Tuning an antibody Fv against coatomer subunit zeta

The target is coatomer subunit zeta from a bilaterian animal, part of the COPI vesicle coat. Its binding site is a largely polar stretch of loops, bordered by strands and helices.

Target sequence: MDGFMMDIIKGMCIMDNDGNRILAKYYDKNILSTLKEQKAFEKNLFNKTHRSNTEIIMLDGLTCVYKSNVDLFFYVMGNAYENELILLSVLNCLYDSISLILKKNVEKRLVLENLEIIMLAFDEICDGGIILDADPSSVVKRVDLRNDDIPIAEQTVAQVLQSAREQLKWSILK

Starting design: VH: QVQLQESGPGLVKPSETLSLTCTVSGFSISSSSWHWVRQAPGKGLEWLGVIFILGSPNYNTPFTSRLTISVDTSKNQFSLKLSSVTAADTAVYYCARTDEDNNVHWGQGTLVTVSS VL: EIVLTQSPDFQSVTPKEKVTITCRASQSVHDVLHWYQQKPDQSPKLLIKHTSELVSGIPSRFSGSGSGTDFTLTINSLEAEDAATYYCQQRKGSRWTFGQGTKLEIK

This is the structural model for those sequences.
Amino acid sequence: MDGFMMDIIKGMCIMDNDGNRILAKYYDKNILSTLKEQKAFEKNLFNKTHRSNTEIIMLDGLTCVYKSNVDLFFYVMGNAYENELILLSVLNCLYDSISLILKKNVEKRLVLENLEIIMLAFDEICDGGIILDADPSSVVKRVDLRNDDIPIAEQTVAQVLQSAREQLKWSILK
Amino acid sequence: QVQLQESGPGLVKPSETLSLTCTVSGFSISSSSWHWVRQAPGKGLEWLGVIFILGSPNYNTPFTSRLTISVDTSKNQFSLKLSSVTAADTAVYYCARTDEDNNVHWGQGTLVTVSS
Amino acid sequence: EIVLTQSPDFQSVTPKEKVTITCRASQSVHDVLHWYQQKPDQSPKLLIKHTSELVSGIPSRFSGSGSGTDFTLTINSLEAEDAATYYCQQRKGSRWTFGQGTKLEIK
Repeated sequence: MDGFMMDIIKGMCIMDNDGNRILAKYYDKNILSTLKEQKAFEKNLFNKTHRSNTEIIMLDGLTCVYKSNVDLFFYVMGNAYENELILLSVLNCLYDSISLILKKNVEKRLVLENLEIIMLAFDEICDGGIILDADPSSVVKRVDLRNDDIPIAEQTVAQVLQSAREQLKWSILK
Repeated sequence: QVQLQESGPGLVKPSETLSLTCTVSGFSISSSSWHWVRQAPGKGLEWLGVIFILGSPNYNTPFTSRLTISVDTSKNQFSLKLSSVTAADTAVYYCARTDEDNNVHWGQGTLVTVSS
Repeated sequence: EIVLTQSPDFQSVTPKEKVTITCRASQSVHDVLHWYQQKPDQSPKLLIKHTSELVSGIPSRFSGSGSGTDFTLTINSLEAEDAATYYCQQRKGSRWTFGQGTKLEIK
């Protein structure tokens, strides 16, 4: 069990109402490692979930948890024997982080207009299949710090505190 | 055969909390989506919300501040609490389950009257 | 929120005739549109799921069609037992919306 609890996530993706990919990250070298495999999986996943009123599916040896709104579908994939509660916490963090970024207007147009920020949120939540953060407020705070394009070597305590104050102001203005 | 049975007080005073339980038999509650729907006398069906065992509940927007849906897997039950009720909350309350084939199984319904 | 609007609200119909009930969605629901029958003092009964899939045990005189925003329930030869209120339902985003209902009565 290499990477037990640390290497949990096989992929995360967002699709539109037609099953077209908006954003996806796949973390395993051998599972869904090619675009062809990813597209085939995504098509099958959408076809089995967009009409369903459940929150979990077993597909192609993966445990997939998902949620949707009227406009978008959100997916998190793990191994077949993965704890679904862990996958759901990541899924909820992904959705809630995007909701905070978009000020609760989670729709296709706004996601497409903010892809760079949302991609940073993906990377703050998960890296290489390892869960880094499952708290939406913390994720959004770190996304804001990275979006400032400040070199790590030049970052100071004052800049961190200023970014934290901007994050709080942003949260209040929603 | 899956059976759903609503239970709870048939009469609730204004400003108090309406509390109902749906007892599920013949099937495990842990693998489905579970809904509450109500119907005021002579009116149409109104969806209140859903709970998934593995996820957060999702509430119809007008009820987000007053409604709590919860599950007790050890008793095969899920519950509804609606706070601060008024006469407008008088209705037949149904619990419902969706299955893997997207069929819906309904309880028999229970009338809850909000009155002094 | 997706709003479903049914037409007509009420219809009085002679047995053996064809009945058509329409449902319009405020935005596309693809084919995730379902039809229920409800008789007085009874729970709703699912007739048709996903626009046109007849539920097991439902008489073949019931059929559904449409896509996107415009949907139709058809009863090809009305029987007396079909007197009821009919509802359309959508389930997009794991949130349910029902139409306001169409009451059918027998003349």

Numbering is sequential along each chain. Binder residues always carry VH or VL, and all others belong to the target. At the start, VH Phe52 and VH Leu54 rest against target Glu55, while VL Asp31 and VL Glu53 form salt bridges with target Arg51.

Every structure and every effect on binding here is computed rather than measured. Each step tests a mutation against the working design, the best so far.

Is binding predicted to be tighter or looser after VH P57T?

Result: Tighter, and the mutation is kept. Neither proline nor threonine holds a steady target contact at this CDR-H2 position. However, neighbouring VH Ser56 gains a hydrogen bond to Glu55, while VL His50 loses one to Arg51. Removing the rigid proline may let the loop settle better.

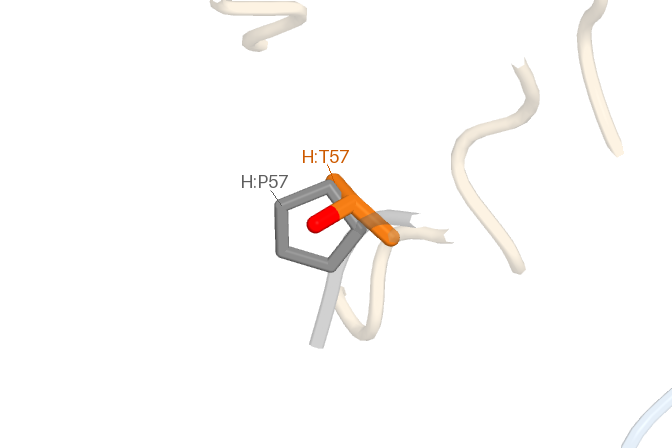
VH P57T, with the old side chain gray and the new one orange; target residues, blue in close-ups, are too distant to appear here. Each close-up shows one of several predicted models, with close polar atoms joined by dashes; a bond that most other predictions lack is treated as absent in the text.

Is VH S56R modelled as a gain-of-affinity mutation?

Result: No, predicted affinity falls sharply, so serine stays. It hydrogen-bonds to Glu55, whereas the arginine variant cannot be placed reliably on the target. Although arginine complements glutamate in charge, it may be too long to replace this short-range bond.

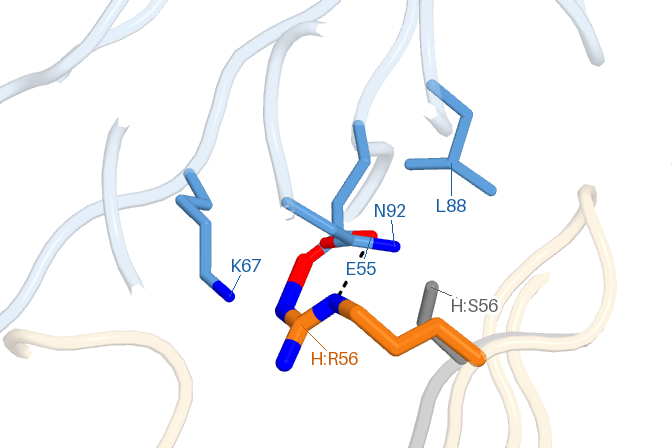
VH S56R with target Glu55, Lys67, Leu88 and Asn92.

Would VH L54N hurt how this binder sticks to the target?

Result: Yes, it is predicted to hurt badly, and it is dropped. This CDR-H2 leucine lies against Glu55, Ile56, Glu84, Leu85 and Leu88, and its backbone hydrogen-bonds to Glu55. Asparagine yields no dependable complex, perhaps because a polar amide suits this partly greasy patch poorly.

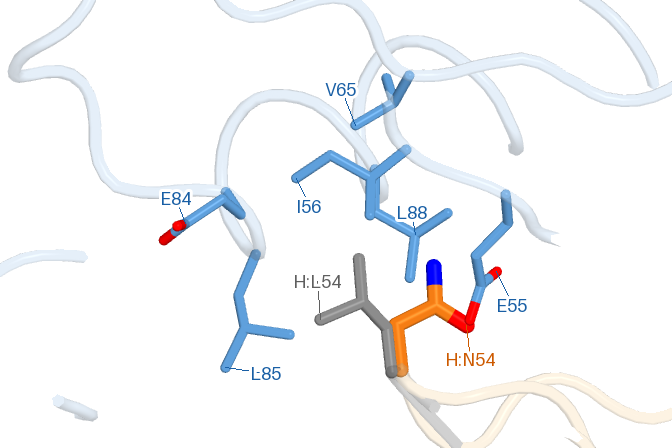
VH L54N, overlaid on the earlier pose, with target Glu55, Ile56, Glu84, Leu85 and Leu88.

What would you expect from VH L54S?

Result: Expect much weaker binding, so leucine remains. With serine, the binder's position is uncertain. A small hydroxyl side chain probably cannot cover the nonpolar surface that leucine buries on Ile56, Leu85 and Leu88.

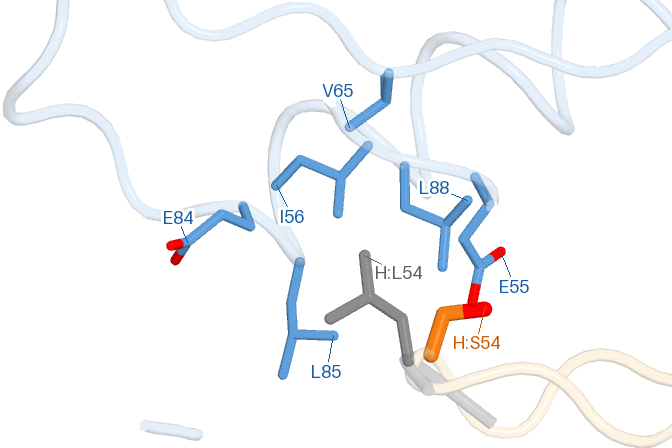
VH L54S, overlaid on the earlier pose, near target Glu55, Ile56, Leu85 and Leu88.

Tighter or looser predicted binding after VL G93L?

Result: Far looser, and glycine is retained. It sits in CDR-L3, just grazing Ser68, Asn69 and Val70. The leucine variant finds no convincing fit. There may be too little room, or the loop may need glycine's backbone flexibility.

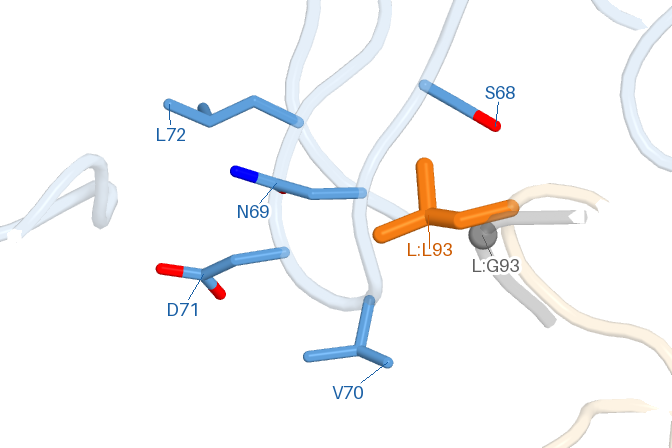
VL G93L, set on the earlier pose, beside target Ser68, Asn69 and Val70.

Does VL S94L bring a computed gain in affinity?

Result: No, it brings a large predicted loss and is discarded. This CDR-L3 serine only brushes Asn53 and Ser68, yet leucine leaves the complex poorly defined. A plausible cause is a purely nonpolar side chain among polar groups it cannot hydrogen-bond with.

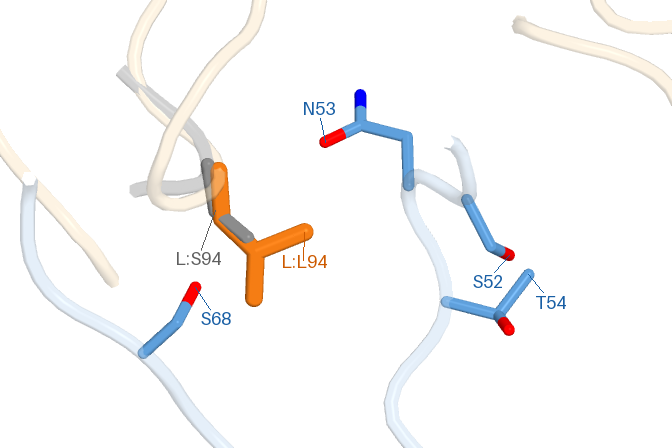
VL S94L, set on the earlier pose, with target Ser52, Asn53, Thr54 and Ser68.

Would VH H35L hurt the binder's hold?

Result: Yes, it is predicted to hurt, so histidine stays. This CDR-H1 residue hydrogen-bonds to Asn53, while leucine makes no lasting target contact. Losing that bond is the likely cost.

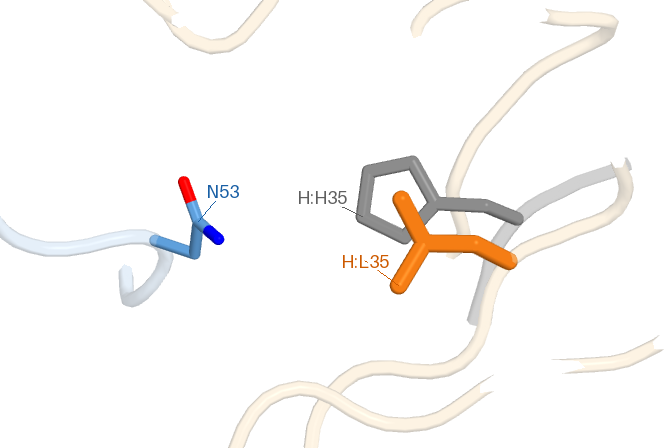
VH H35L with target Asn53.

What would you expect if VL S94Y were applied?

Result: Expect far weaker binding, leaving the working design as it is. Serine lightly touches Asn53 and Ser68, but no trustworthy arrangement emerges with tyrosine. Its rigid ring may fit poorly and hold the hydroxyl away from useful partners.

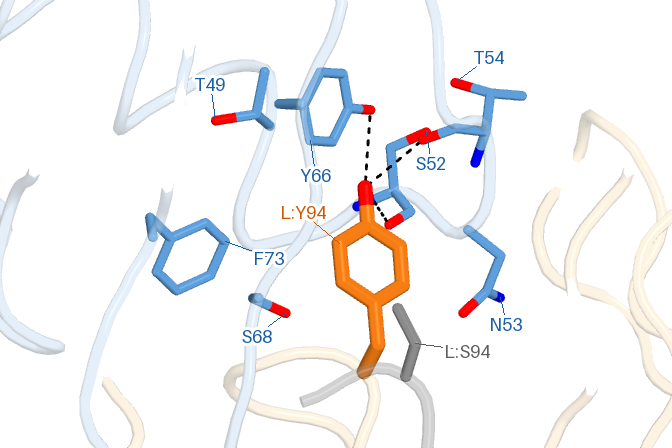
VL S94Y among target Asn53, Thr54, Tyr66, Ser68 and Phe73.

Is modelled binding tighter or looser after VL H50D?

Result: Much looser, and the mutation is set aside. This CDR-L2 histidine leans on Arg51. Aspartate might seem a natural partner for arginine, but the variant has no reliable placement. The ring's packing may matter more than extra negative charge at an arginine that has acidic partners from the start.

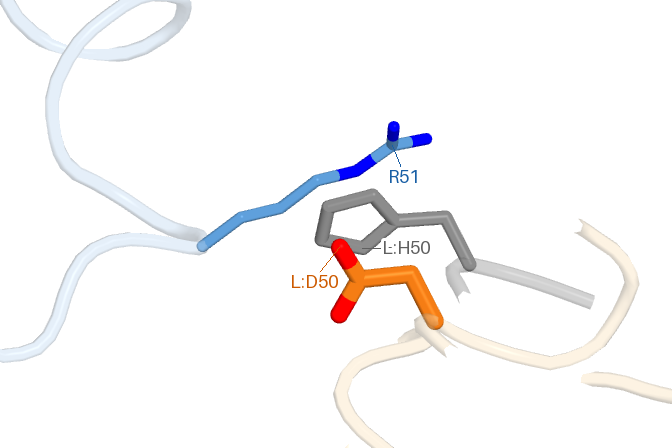
VL H50D with target Arg51.

Is VH I53N predicted to raise affinity?

Result: No, computed affinity drops steeply, so isoleucine remains. It only skims Glu55 and Ile56, and those contacts do not explain why the asparagine variant lacks a clear binding mode. Isoleucine may help support the shape of CDR-H2.

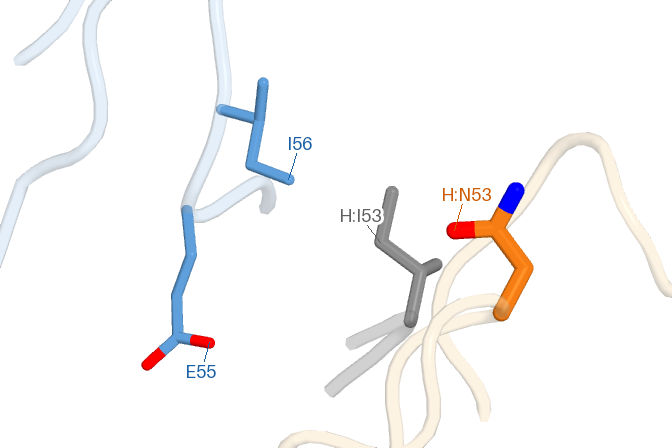
VH I53N near target Glu55 and Ile56.

Would VH F52W hurt binding?

Result: Yes, severely by this prediction, and phenylalanine is kept. Its ring in CDR-H2 lies against Thr54 and Glu55. Tryptophan is also aromatic but gives no credible complex, suggesting that its larger ring does not fit the same space.

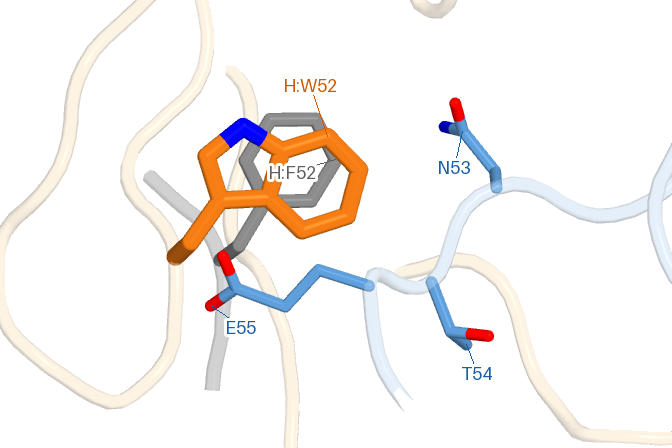
VH F52W, overlaid on the earlier pose, with target Asn53, Thr54 and Glu55.

What would you expect with VL S94Q?

Result: Expect much stronger binding, and the mutation joins the working design. Where serine scarcely reaches Asn53 and Ser68, glutamine hydrogen-bonds to the backbones of Thr54, Tyr66 and Ser68. It also nestles against Tyr66 and Lys67, and its own backbone bonds to Ser68. A flexible arm ending in an amide seems to supply the reach and bonding geometry that serine, leucine and tyrosine cannot combine.

Elsewhere, the backbones of VH Ile53 and VH Thr57 gain hydrogen bonds to Glu55 and Lys67 respectively. VH Ser56 now meets Leu88, while VL Ile2 loses contact with Val70.

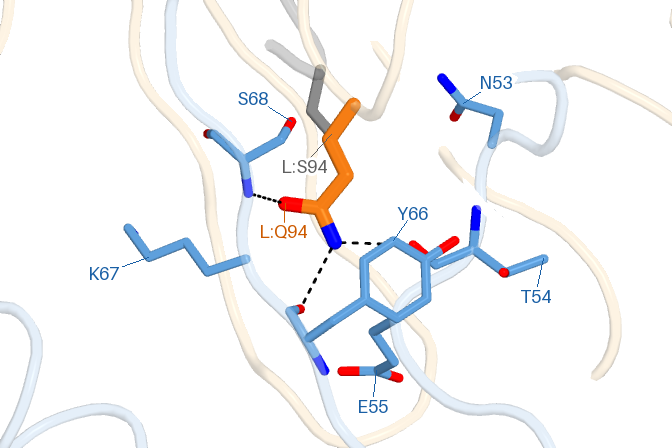
VL S94Q with target Asn53, Thr54, Tyr66, Lys67 and Ser68.

Tighter or looser computed binding after VH L54K?

Result: Far looser, so leucine stays. In the working design it contacts Glu55, Ile56 and Glu84. Despite those acidic neighbours, the lysine variant cannot be positioned with confidence. Together with asparagine and serine, this points to a need for leucine's branched, nonpolar shape.

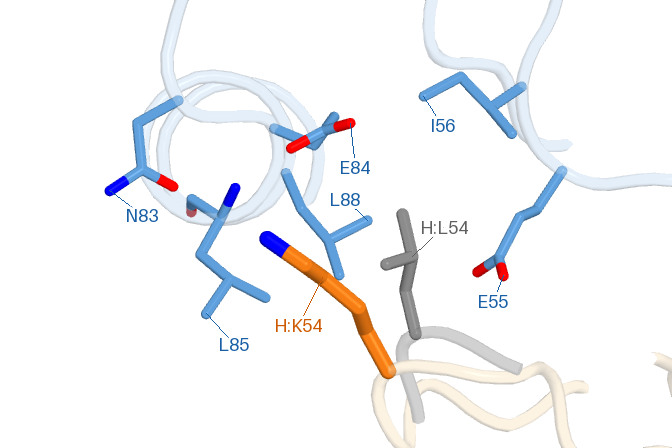
VH L54K, set on the earlier pose, among target Glu55, Ile56, Glu84, Leu85 and Leu88.

Is VH T57E a predicted gain-of-affinity mutation?

Result: No, modelled affinity is about the same, and threonine is retained. Both residues hydrogen-bond to Lys67 through their backbone, which probably explains why exchanging these side chains matters little.

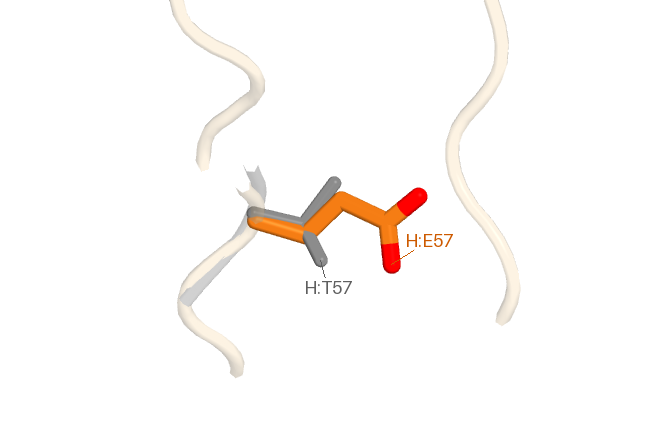
VH T57E, with no target residue near enough to be drawn.

Would VL K92H hurt how the binder sticks?

Result: No, it is predicted to help, and it is carried forward. The CDR-L3 lysine touches and hydrogen-bonds to Asn17. Histidine preserves both interactions, adds a hydrogen bond to target His50, and fits against that residue and Phe73. A compact polar ring seems well suited to these aromatic neighbours. In addition, VL His30 gains a hydrogen bond to Asp18, and VL His50 regains its bond to Arg51.

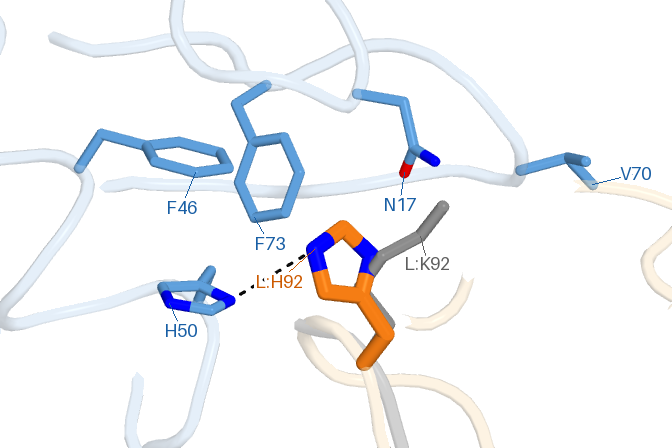
VL K92H with target Asn17, Phe46, His50, Val70 and Phe73.

What would you expect after VL S28A?

Result: Expect weaker binding, so serine remains. Its backbone in CDR-L1 hydrogen-bonds to Asn17, whereas alanine has no consistent target contact. Alanine has the same backbone groups, so the effect is probably indirect, perhaps through a shift in the loop.

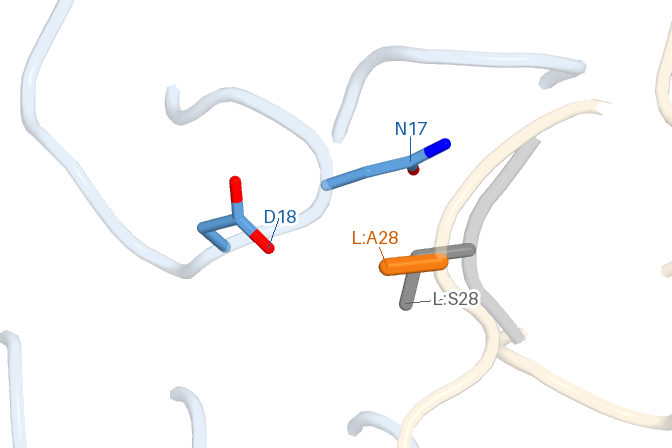
VL S28A beside target Asn17 and Asp18.

The best design overall carries VH P57T + VL S94Q + VL K92H. It is predicted to bind far better than the start, with a confidently modelled interface.

Final design: VH: QVQLQESGPGLVKPSETLSLTCTVSGFSISSSSWHWVRQAPGKGLEWLGVIFILGSTNYNTPFTSRLTISVDTSKNQFSLKLSSVTAADTAVYYCARTDEDNNVHWGQGTLVTVSS VL: EIVLTQSPDFQSVTPKEKVTITCRASQSVHDVLHWYQQKPDQSPKLLIKHTSELVSGIPSRFSGSGSGTDFTLTINSLEAEDAATYYCQQRHGQRWTFGQGTKLEIK

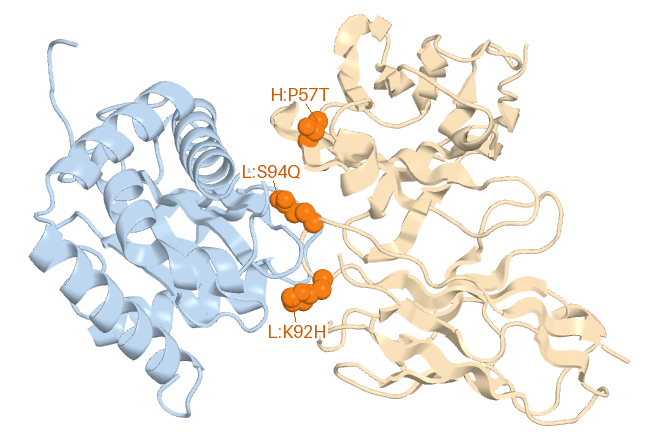
The whole final complex, with the target pale blue, the binder pale orange and the side chains changed from the start as orange spheres.

The predictions favor a binder that engages this target through CDR-L3 and CDR-H2 together. In CDR-L3, they prefer glutamine at VL 94 to bond with the target's backbone, histidine at VL 92 against Asn17, His50 and Phe73, and glycine between them. In CDR-H2, they favor phenylalanine at VH 52, branched nonpolar residues at VH 53 and VH 54, and a small hydrogen-bonding serine at VH 56, all gathered around Glu55. VH 57 accepts threonine or glutamate in place of proline.

Support comes from VH His35 and VL Ser28, both worth keeping, and from VL Asp31 and VL His50 at target Arg51. The predictions argue against the bulkier residues tried at VH 52, VH 56 and VL 93, polar replacements at VH 53 and VH 54, and leucine or tyrosine at VL 94. They also discourage adding a charge merely because an opposite one lies nearby, since shape and well-placed hydrogen bonds appear to count for more here.